The target is a DUF3126 family protein from Alphaproteobacteria, with this sequence: MLHHLCRRTTKRDEQVKPEEIKKLDAYLKRTFSSTDLSVRALPKQGDTAEVYKGDEFIGTLSKDTEEGELSYHLTVTILDIDLE

The binder is an antibody Fv, and the starting design is: VH: QVQLVESGGGVVRPGRSLRLSCAASGFTLGDYIMNWVRQAPGKGLEWVAYIGKNGYKKYYRDSVKGRFTISRDDSKNTLYLQMNSLRTEDTAVYYCARLYRMKKRYDEMLFGLDVWGLGTTVTVSS VL: DIVMTQSPLSLSVTPGEPASISCRSSQSLLSSQGHTFLDWYLQKPGHSPQLLIYLASNRFSGVPDRFSGSGSGTEYTLKISRVEAEDVGVYYCMQSFQKPYTFGQGTKLEIK

Backbone model:
């Protein structure tokens, strides 16, 4: 049905800050033991960052402040051909 | 720099076997889905076989199922096609081809047979 | 199997003139993720095939911008805005939506 994500105005507290990008980047590199994973800012969508392996897009990190505790959700879409 | 080179073609009688090799250089074969595509003299392209990255999934066109076996040895950076019970209709130039897939963004993707070998000729005749 | 049908099967073009090649699929090539699995390949005389257009409309790296692909559903078109001598060869559409992958019959492009 929907082929494009709706873009919201991001409040200041919901933004993924440059220092958060660095921390998330280091965390993913450590956790997945992969030096070519990187976290990149999304200028037009401040509450979301992108995750890459080398030049390949892997997924998104979405900042979540709704439950009173700061968290980040990594979403990775896996296509059937990725399993082959 | 990136190259695929087939070998093992030749002239054989119907019912015999051949094994084709496809040597990759300039990239790691194990990172890619690989295919065989053939072309009979004066005819169009015909997809033959497909092998997944770990050899997990293999697919064949119906006319070669049970006779042909695609395989890979990633330690040798080489793809194979074992062709048994050859028939005259198997006469063709055989190409190996790399299937490249990479997501660029959420809604962007690069996908296609981006590297083809030089081809090796198989002739099956009485 | 998905049948791919090209037209015309042969095309003779004066250098500098446009060319258009059609491809029709027996079913939709659109995936649930919004990608159309239709590629275009060129086989120049005496050479291996080469990728021109992937996912219906994207030019592969190094392909001149005079080549463009379009279409959706079951109807697809490859256009060359100004044909050059190096464009001679046989053009194939291919679906990679499902196995077995299938090609069209080919369209031979010649210079007039």
């Amino acid at each position: 049905m929907l082929h494009h994500l709706c873009r919201r105005t991001t409040k200041r507290d919901e933004q993924v800050k440059p220092e958060e990008i660095k921390k998330l980047d280091a965390y993913l590199k450590r956790t997945f033991s992969s030096t070519d994973l990187s976290v990149r800012a999304l200028p037009k969508q401040g509450d979301t960052a992108e995750v890459y392996k080398g030049d390949e897009f892997i997924g998104t990190l979405s900042k979540d402040t709704e439950e009173g505790e700061l968290s980040y959700h990594l979403t990775v879409t896996i296509l059937d051909i990725d399993l082959e | 720099q990136v190259q695929l080179v087939e070998s093992g073609g030749g002239v054989v009688r119907p019912g015999r076997s051949l094994r084709l090799s496809c040597a990759a250089s300039g990239f790691t074969l194990g990172d890619y889905i690989m295919n065989w595509v053939r072309q009979a003299p004066g005819k169009g392209l015909e997809w033959v076989a497909y092998i997944g990255k770990n050899g997990y999934k293999k697919y064949y066109r119906d006319s070669v199922k049970g006779r042909f076996t695609i395989s890979r040895d990633d330690s040798k950076n080489t793809l194979y096609l074992q062709m048994n019970s050859l028939r005259t209709e198997d006469t063709a130039v055989y190409y190996c081809a790399r299937l490249y897939r990479m997501k660029k963004r959420y809604d962007e993707m690069l996908f296609g047979l981006d590297v083809w070998g030089l081809g090796t000729t198989v002739t099956v005749s009485s | 199997d998905i049948v791919m049908t090209q037209s015309p099967l042969s095309l003779s073009v004066t250098p500098g003139e446009p060319a258009s090649i059609s491809c029709r699929s027996s079913q939709s090539l659109l995936s649930s993720q919004g990608h159309t699995f239709l590629d275009w390949y060129l086989q120049k005389p005496g050479h291996s095939p080469q990728l021109l257009i992937y996912l219906a409309s994207n030019r592969f790296s190094g392909v001149p911008d005079r080549f463009s692909g379009s279409g959706s559903g079951t109807e697809y078109t490859l256009k060359i805005s100004r044909v050059e001598a190096e464009d001679v060869g046989v053009y194939y559409c291919m679906q990679s939506f499902q196995k077995p992958y299938t090609f069209g019959q080919g369209t031979k492009l010649e210079i007039k």

The site has two parts. One is the target's C-terminal end, where hydrophobic L79 and I81 lie beside acidic D82 and E84. The other is a strand region that includes E50, Y52, E56 and F57. Target residues carry no prefix, while H: and L: mark the binder's heavy and light chains, each numbered sequentially. All structures and binding outcomes here are computed predictions, not assay results.

At the start, H:I33, H:R101 and H:F111 gather around I81, while H:Y50, H:K53, H:K57 and L:K99 engage E84. CDR-H3 also lies against D55, E56 and F57, and L:Q33 rests on L79.

The first step, H:Y50F+H:R101Y, is predicted to bind more strongly than the starting design. In CDR-H2, H:F50 stays against E84 but loses the tyrosine's hydrogen bond. In CDR-H3, H:Y101 keeps the I81 contact and replaces the arginine's salt bridge to D82 with packing and a hydrogen bond. H:K103 gains its own salt bridge to D82 and a contact with L79, so the acid still has a charged partner. This step cannot divide the credit, and both mutations are carried forward.

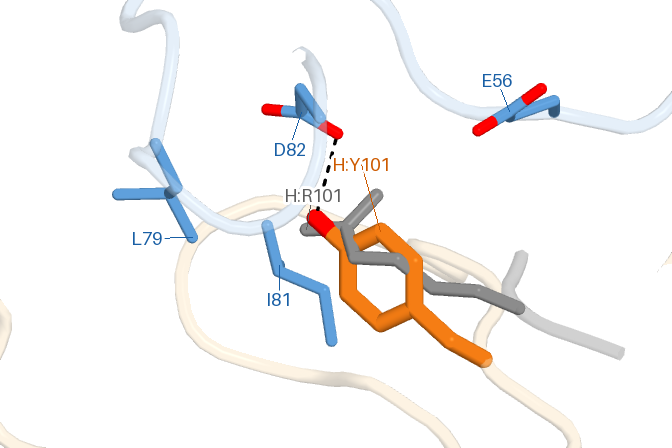
H:R101Y near E56, L79, I81 and D82, with the old side chain gray, the new one orange and target residues blue. In every panel, a dashed line is a polar contact in that particular model; the description keeps to bonds found in a majority of the models.

The model suggests that H:Y101W leaves affinity lower than that of the best design so far. Tryptophan keeps the tyrosine's contacts and adds L79, but elsewhere H:R105 loses a salt bridge to E50. The larger ring may fit only at some cost to the rest of the loop.

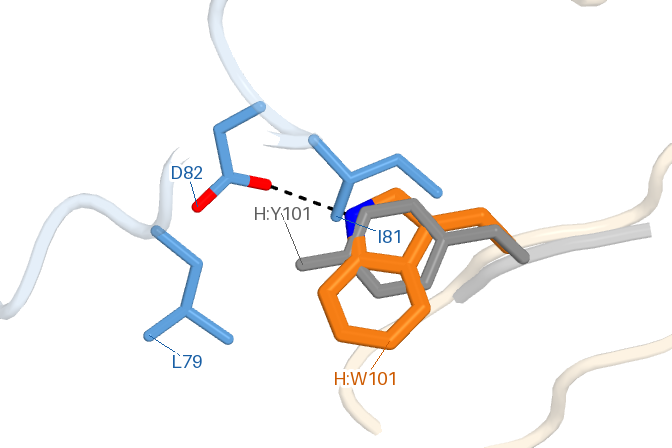
H:Y101W beside L79, I81 and D82.

H:K57T, in CDR-H2, gives a better predicted binder and is kept. The lysine only grazes E84, whereas threonine packs against it, and L:Q33 gains a contact with T77. A compact side chain seems more useful here than a flexible positive one that forms no salt bridge.

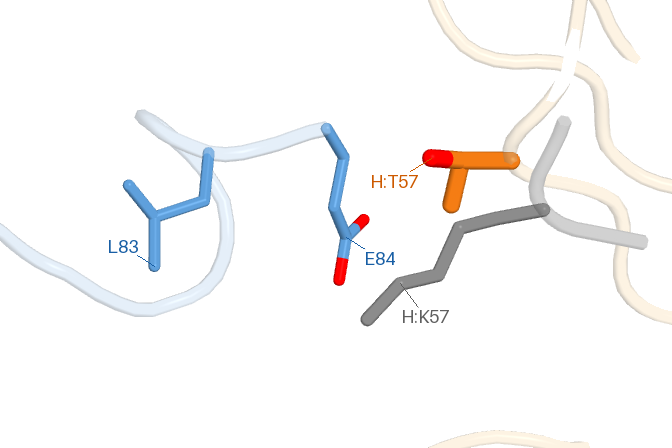
H:K57T beside L83 and E84.

The H:G52L variant is computed to bind far less strongly than the best design so far. Leucine presses on E84, which this CDR-H2 glycine hardly reaches. However, H:F50 and H:T57 lose their packing on E84, and H:K53 loses its backbone hydrogen bond to it. The glycine probably leaves room for the target's terminus to settle in.

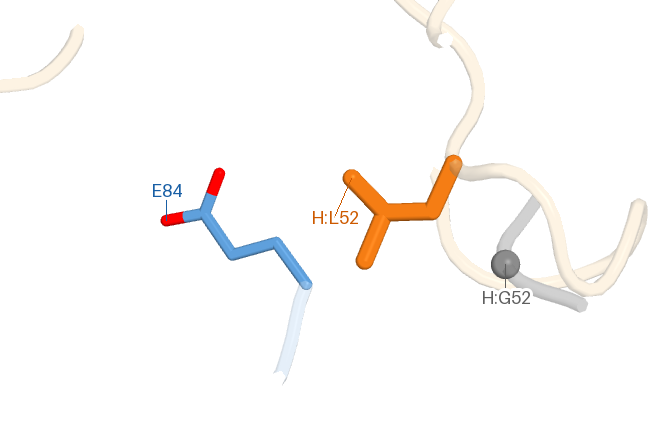
H:G52L beside E84.

With H:L99F, in CDR-H3, modelled affinity ends up far lower. Phenylalanine turns a marginal contact with I81 into real packing, but H:T57 comes away from E84, and H:Y106 loses its L42 contact and backbone hydrogen bond to E50. Losses in both parts of the site suggest that the ring shifts how the target sits.

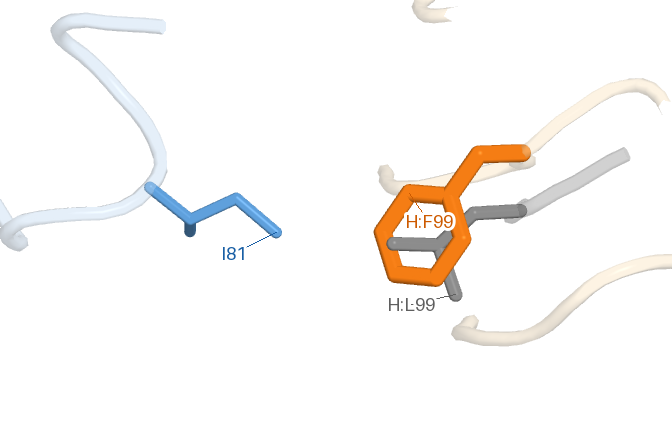
H:L99F beside I81.

H:Y101F+H:R105F makes a far worse predicted binder. Without the hydroxyl, H:F101 cannot hydrogen bond to D82, though it lies against L79, I81 and D82. H:F105, also in CDR-H3, only skims E50, Y52 and F57, as the arginine does. Packing by H:T57, H:K103 and H:Y106 is reduced, and this step alone cannot assign the cost to either mutation.

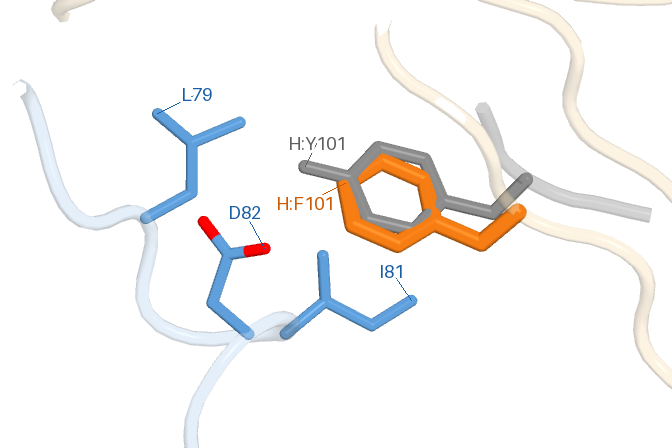
H:Y101F beside L79, I81 and D82.

The H:G52A+H:T57I variant is expected to bind less strongly than the best design so far. Alanine comes into contact with E84, while isoleucine gives up the threonine's packing and merely brushes L83 and E84. Even a methyl group at H:52 may crowd the terminus, although the isoleucine could also be responsible.

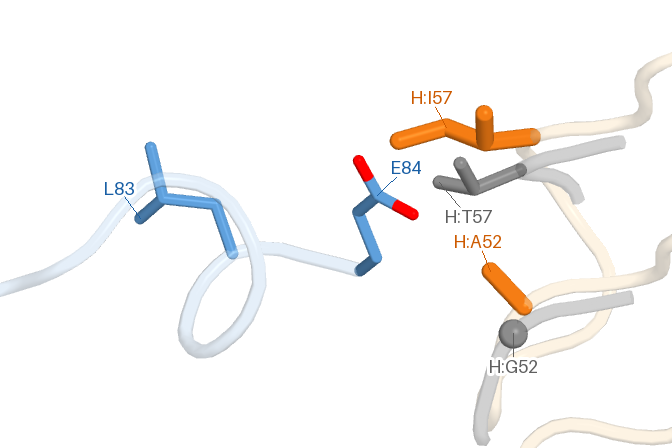
H:G52A+H:T57I beside L83 and E84.

The model puts affinity lower after H:K104M, in CDR-H3. The backbone hydrogen bond to Y52 survives, but the one from H:Y106 to E50 is lost. Lysine may help through its charge near an acidic surface or by supporting the loop's shape, though it makes no salt bridge that would settle the question.

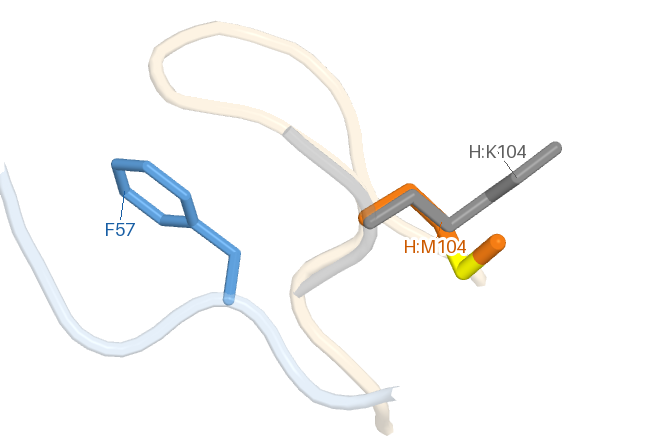
H:K104M beside F57.

H:Y106R is predicted to be about as good a binder as the best design so far. Arginine keeps this CDR-H3 position against F57 and trades the L42 and E50 contacts for a hydrogen bond to Q45. Elsewhere H:N54 gains a hydrogen bond to the L83 backbone, and L:Q33 leaves T77. The changes appear to cancel, and tyrosine stays.

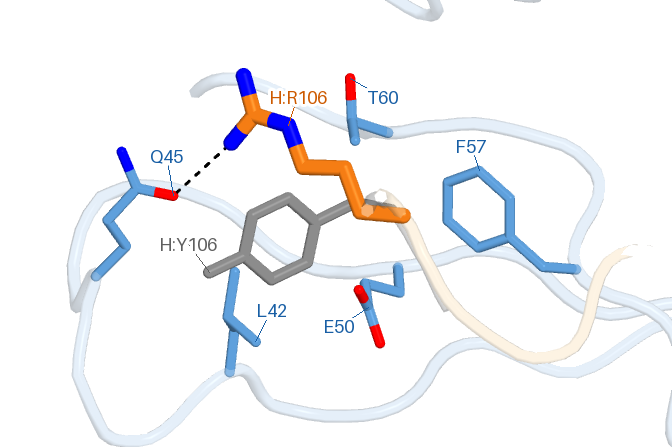
H:Y106R among L42, Q45, E50, F57 and T60.

The H:Y101L variant binds less strongly in the prediction. Leucine still meets I81 but neither packs against D82 nor hydrogen bonds to it. New contacts from H:F50 to I81 and H:M109 to L79 do not compensate, which suggests that H:101 needs to serve the acid as well as its hydrophobic neighbor.

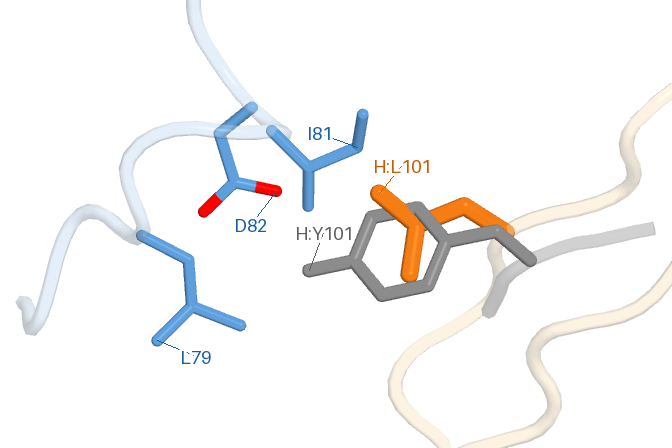
H:Y101L beside L79, I81 and D82.

The model suggests that H:M102R, in CDR-H3, lowers affinity. Methionine lies across D55 and E56, whereas arginine contacts only D55 and hydrogen bonds to its backbone. No salt bridge forms with either acid, so the added charge probably fails to repay the lost packing.

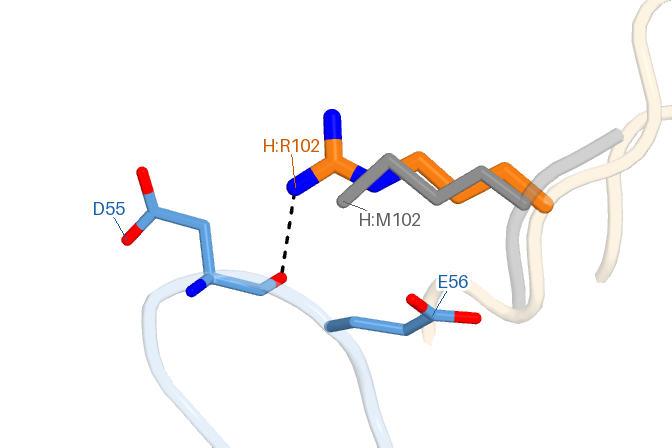
H:M102R beside D55 and E56.

H:R105S yields a better predicted binder and is carried forward. Serine, like arginine, sits at the fringe of E50, Y52 and F57, and the only other change is that L:Q33 leaves T77. The contacts do not explain the gain. A small polar residue may simply be easier to accommodate in this part of the loop.

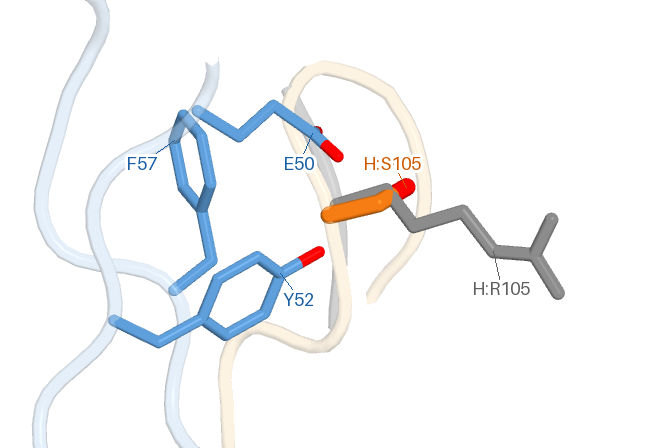
H:R105S beside E50, Y52 and F57.

The H:S105F variant is computed to bind far less strongly than the serine design. The ring finds no real packing on Y52 or F57. Meanwhile H:Y106 loses its backbone hydrogen bond to E50, and E84 loses both the H:T57 contact and a hydrogen bond from H:Y59. Hydrophobic bulk here seems to disturb the wider interface, and may account for part of the H:Y101F+H:R105F result.

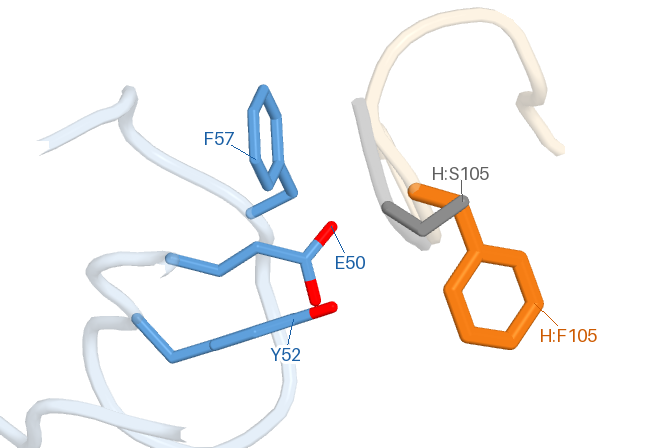
H:S105F beside E50, Y52 and F57.

With H:I33W, in CDR-H1, modelled affinity rises, and the mutation is kept. Isoleucine touches only I81, while tryptophan spans I81 and E84 and hydrogen bonds to the I81 backbone. H:F50 now reaches I81 too, and H:N54 gains contacts with E84 and the L83 backbone. An indole offers both a broad face and a hydrogen bond donor, which plausibly suits this partly hydrophobic, partly polar terminus.

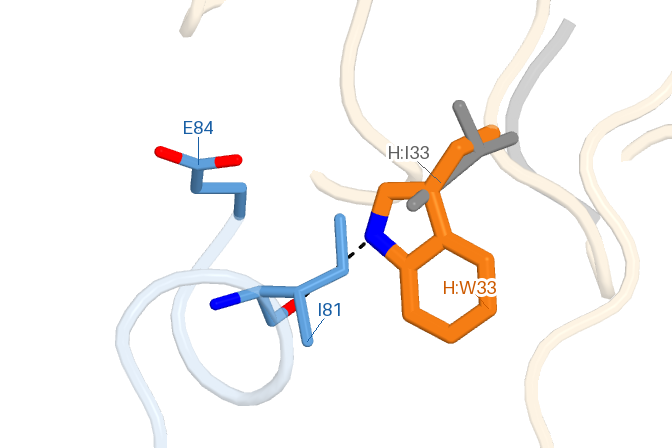
H:I33W beside I81 and E84.

H:F50Y, which restores the starting residue, is expected to bind about as well as the best design so far. The hydroxyl regains its hydrogen bond to E84, but H:Y59 loses its own, and H:50 no longer rests on I81. One donor apparently substitutes for another, and phenylalanine stays. The tie hints that H:R101Y drives the first step's gain, though the background now differs.

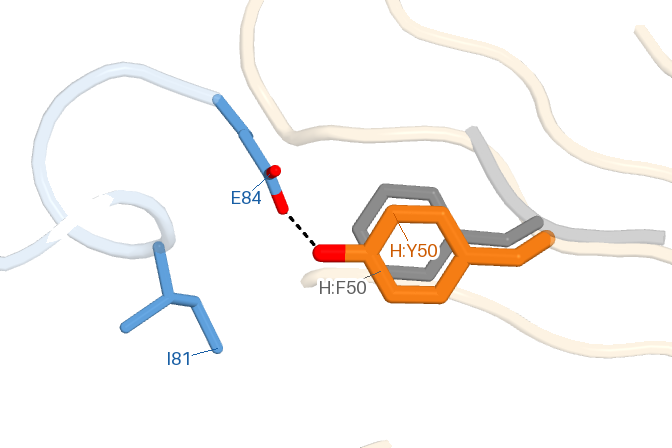
H:F50Y beside I81 and E84.

The H:W33Y+H:Y106P variant is predicted to bind less strongly. H:Y33 makes the same kinds of contact as tryptophan. Proline lies against E50 and F57 but loses L42 and the backbone hydrogen bond to E50, consistent with its lack of an amide hydrogen. H:F50 also withdraws from I81 and E84, and H:K103 stops packing against F57. The effects of the two mutations cannot be separated.

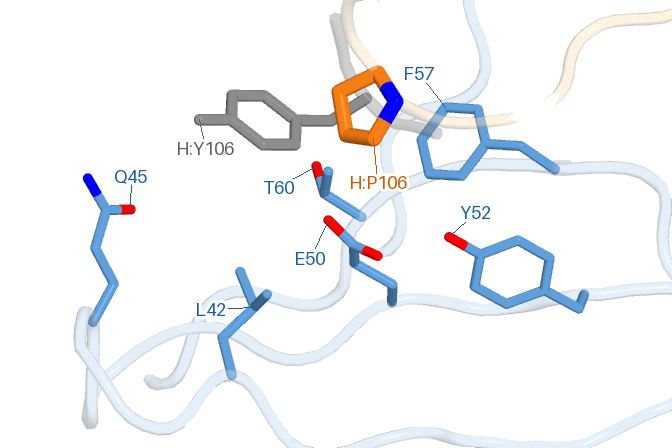
H:Y106P among L42, Q45, E50, Y52, F57 and T60.

The model indicates lower affinity for H:T57R. Arginine still lies against E84, but H:N54 loses its hydrogen bonds to the backbone of L83 and E84. Taken with the starting lysine, this suggests that long positive side chains fit poorly here despite the nearby acid.

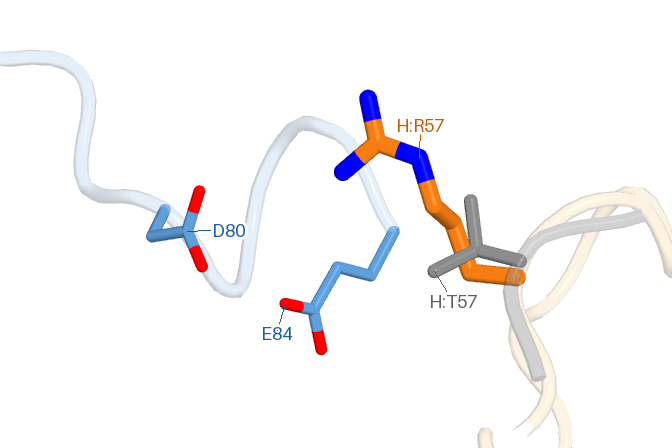
H:T57R beside D80 and E84.

H:S105L gives a far worse predicted binder than the best design so far. The variant cannot be placed reliably on the target, so there are no contacts to compare with the serine's glancing ones. The outcome agrees with that of phenylalanine at this position, but its structural cause is uncertain.

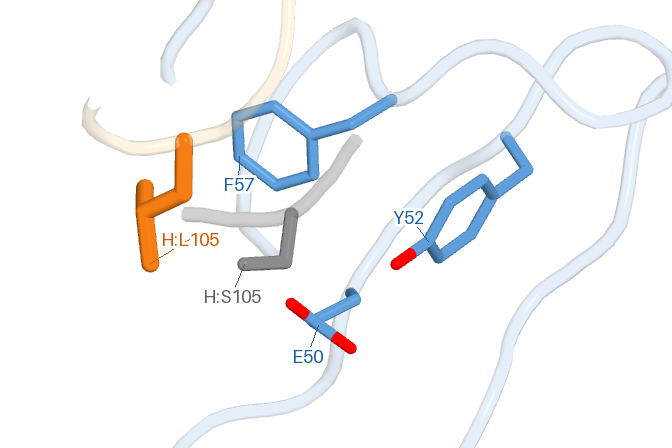
H:S105L with E50, Y52 and F57.

The best design overall is H:I33W+H:Y50F+H:K57T+H:R101Y+H:R105S, with the light chain unchanged. It is predicted to bind far better than the start, and its interface is modelled with confidence. Its sequence is: VH: QVQLVESGGGVVRPGRSLRLSCAASGFTLGDYWMNWVRQAPGKGLEWVAFIGKNGYTKYYRDSVKGRFTISRDDSKNTLYLQMNSLRTEDTAVYYCARLYYMKKSYDEMLFGLDVWGLGTTVTVSS VL: DIVMTQSPLSLSVTPGEPASISCRSSQSLLSSQGHTFLDWYLQKPGHSPQLLIYLASNRFSGVPDRFSGSGSGTEYTLKISRVEAEDVGVYYCMQSFQKPYTFGQGTKLEIK

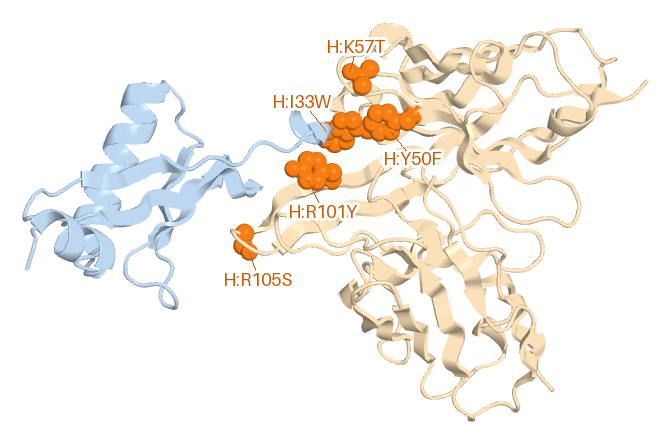
The whole final complex, with the target pale blue, the binder pale orange and the side chains that differ from the start as orange spheres.

The predictions favor a binder that encloses the target's C-terminal end with aromatic residues that can also hydrogen bond: tryptophan at H:33 for I81 and E84, and tyrosine at H:101 for I81 and D82. H:F111 adds packing on I81, and either phenylalanine or tyrosine serves at H:50. Around E84 they favor glycine at H:52 and compact threonine at H:57, alongside hydrogen bonds from H:K53, H:N54 and H:Y59 and the L:K99 salt bridge.

Along the strands, the favored CDR-H3 keeps H:M102 across D55 and E56, H:K103 linking the F57 backbone to D82, lysine at H:104 and a small polar serine at H:105. H:106 covers F57 with either tyrosine or arginine.

The predictions weigh most heavily against added bulk at H:52 and H:99 and large hydrophobic residues at H:105. They also disfavor arginine at H:57 and H:102, so a nearby acid is not reason enough to add positive charge. A new local contact tends to help only when the existing hold on E84 and the strands survives it.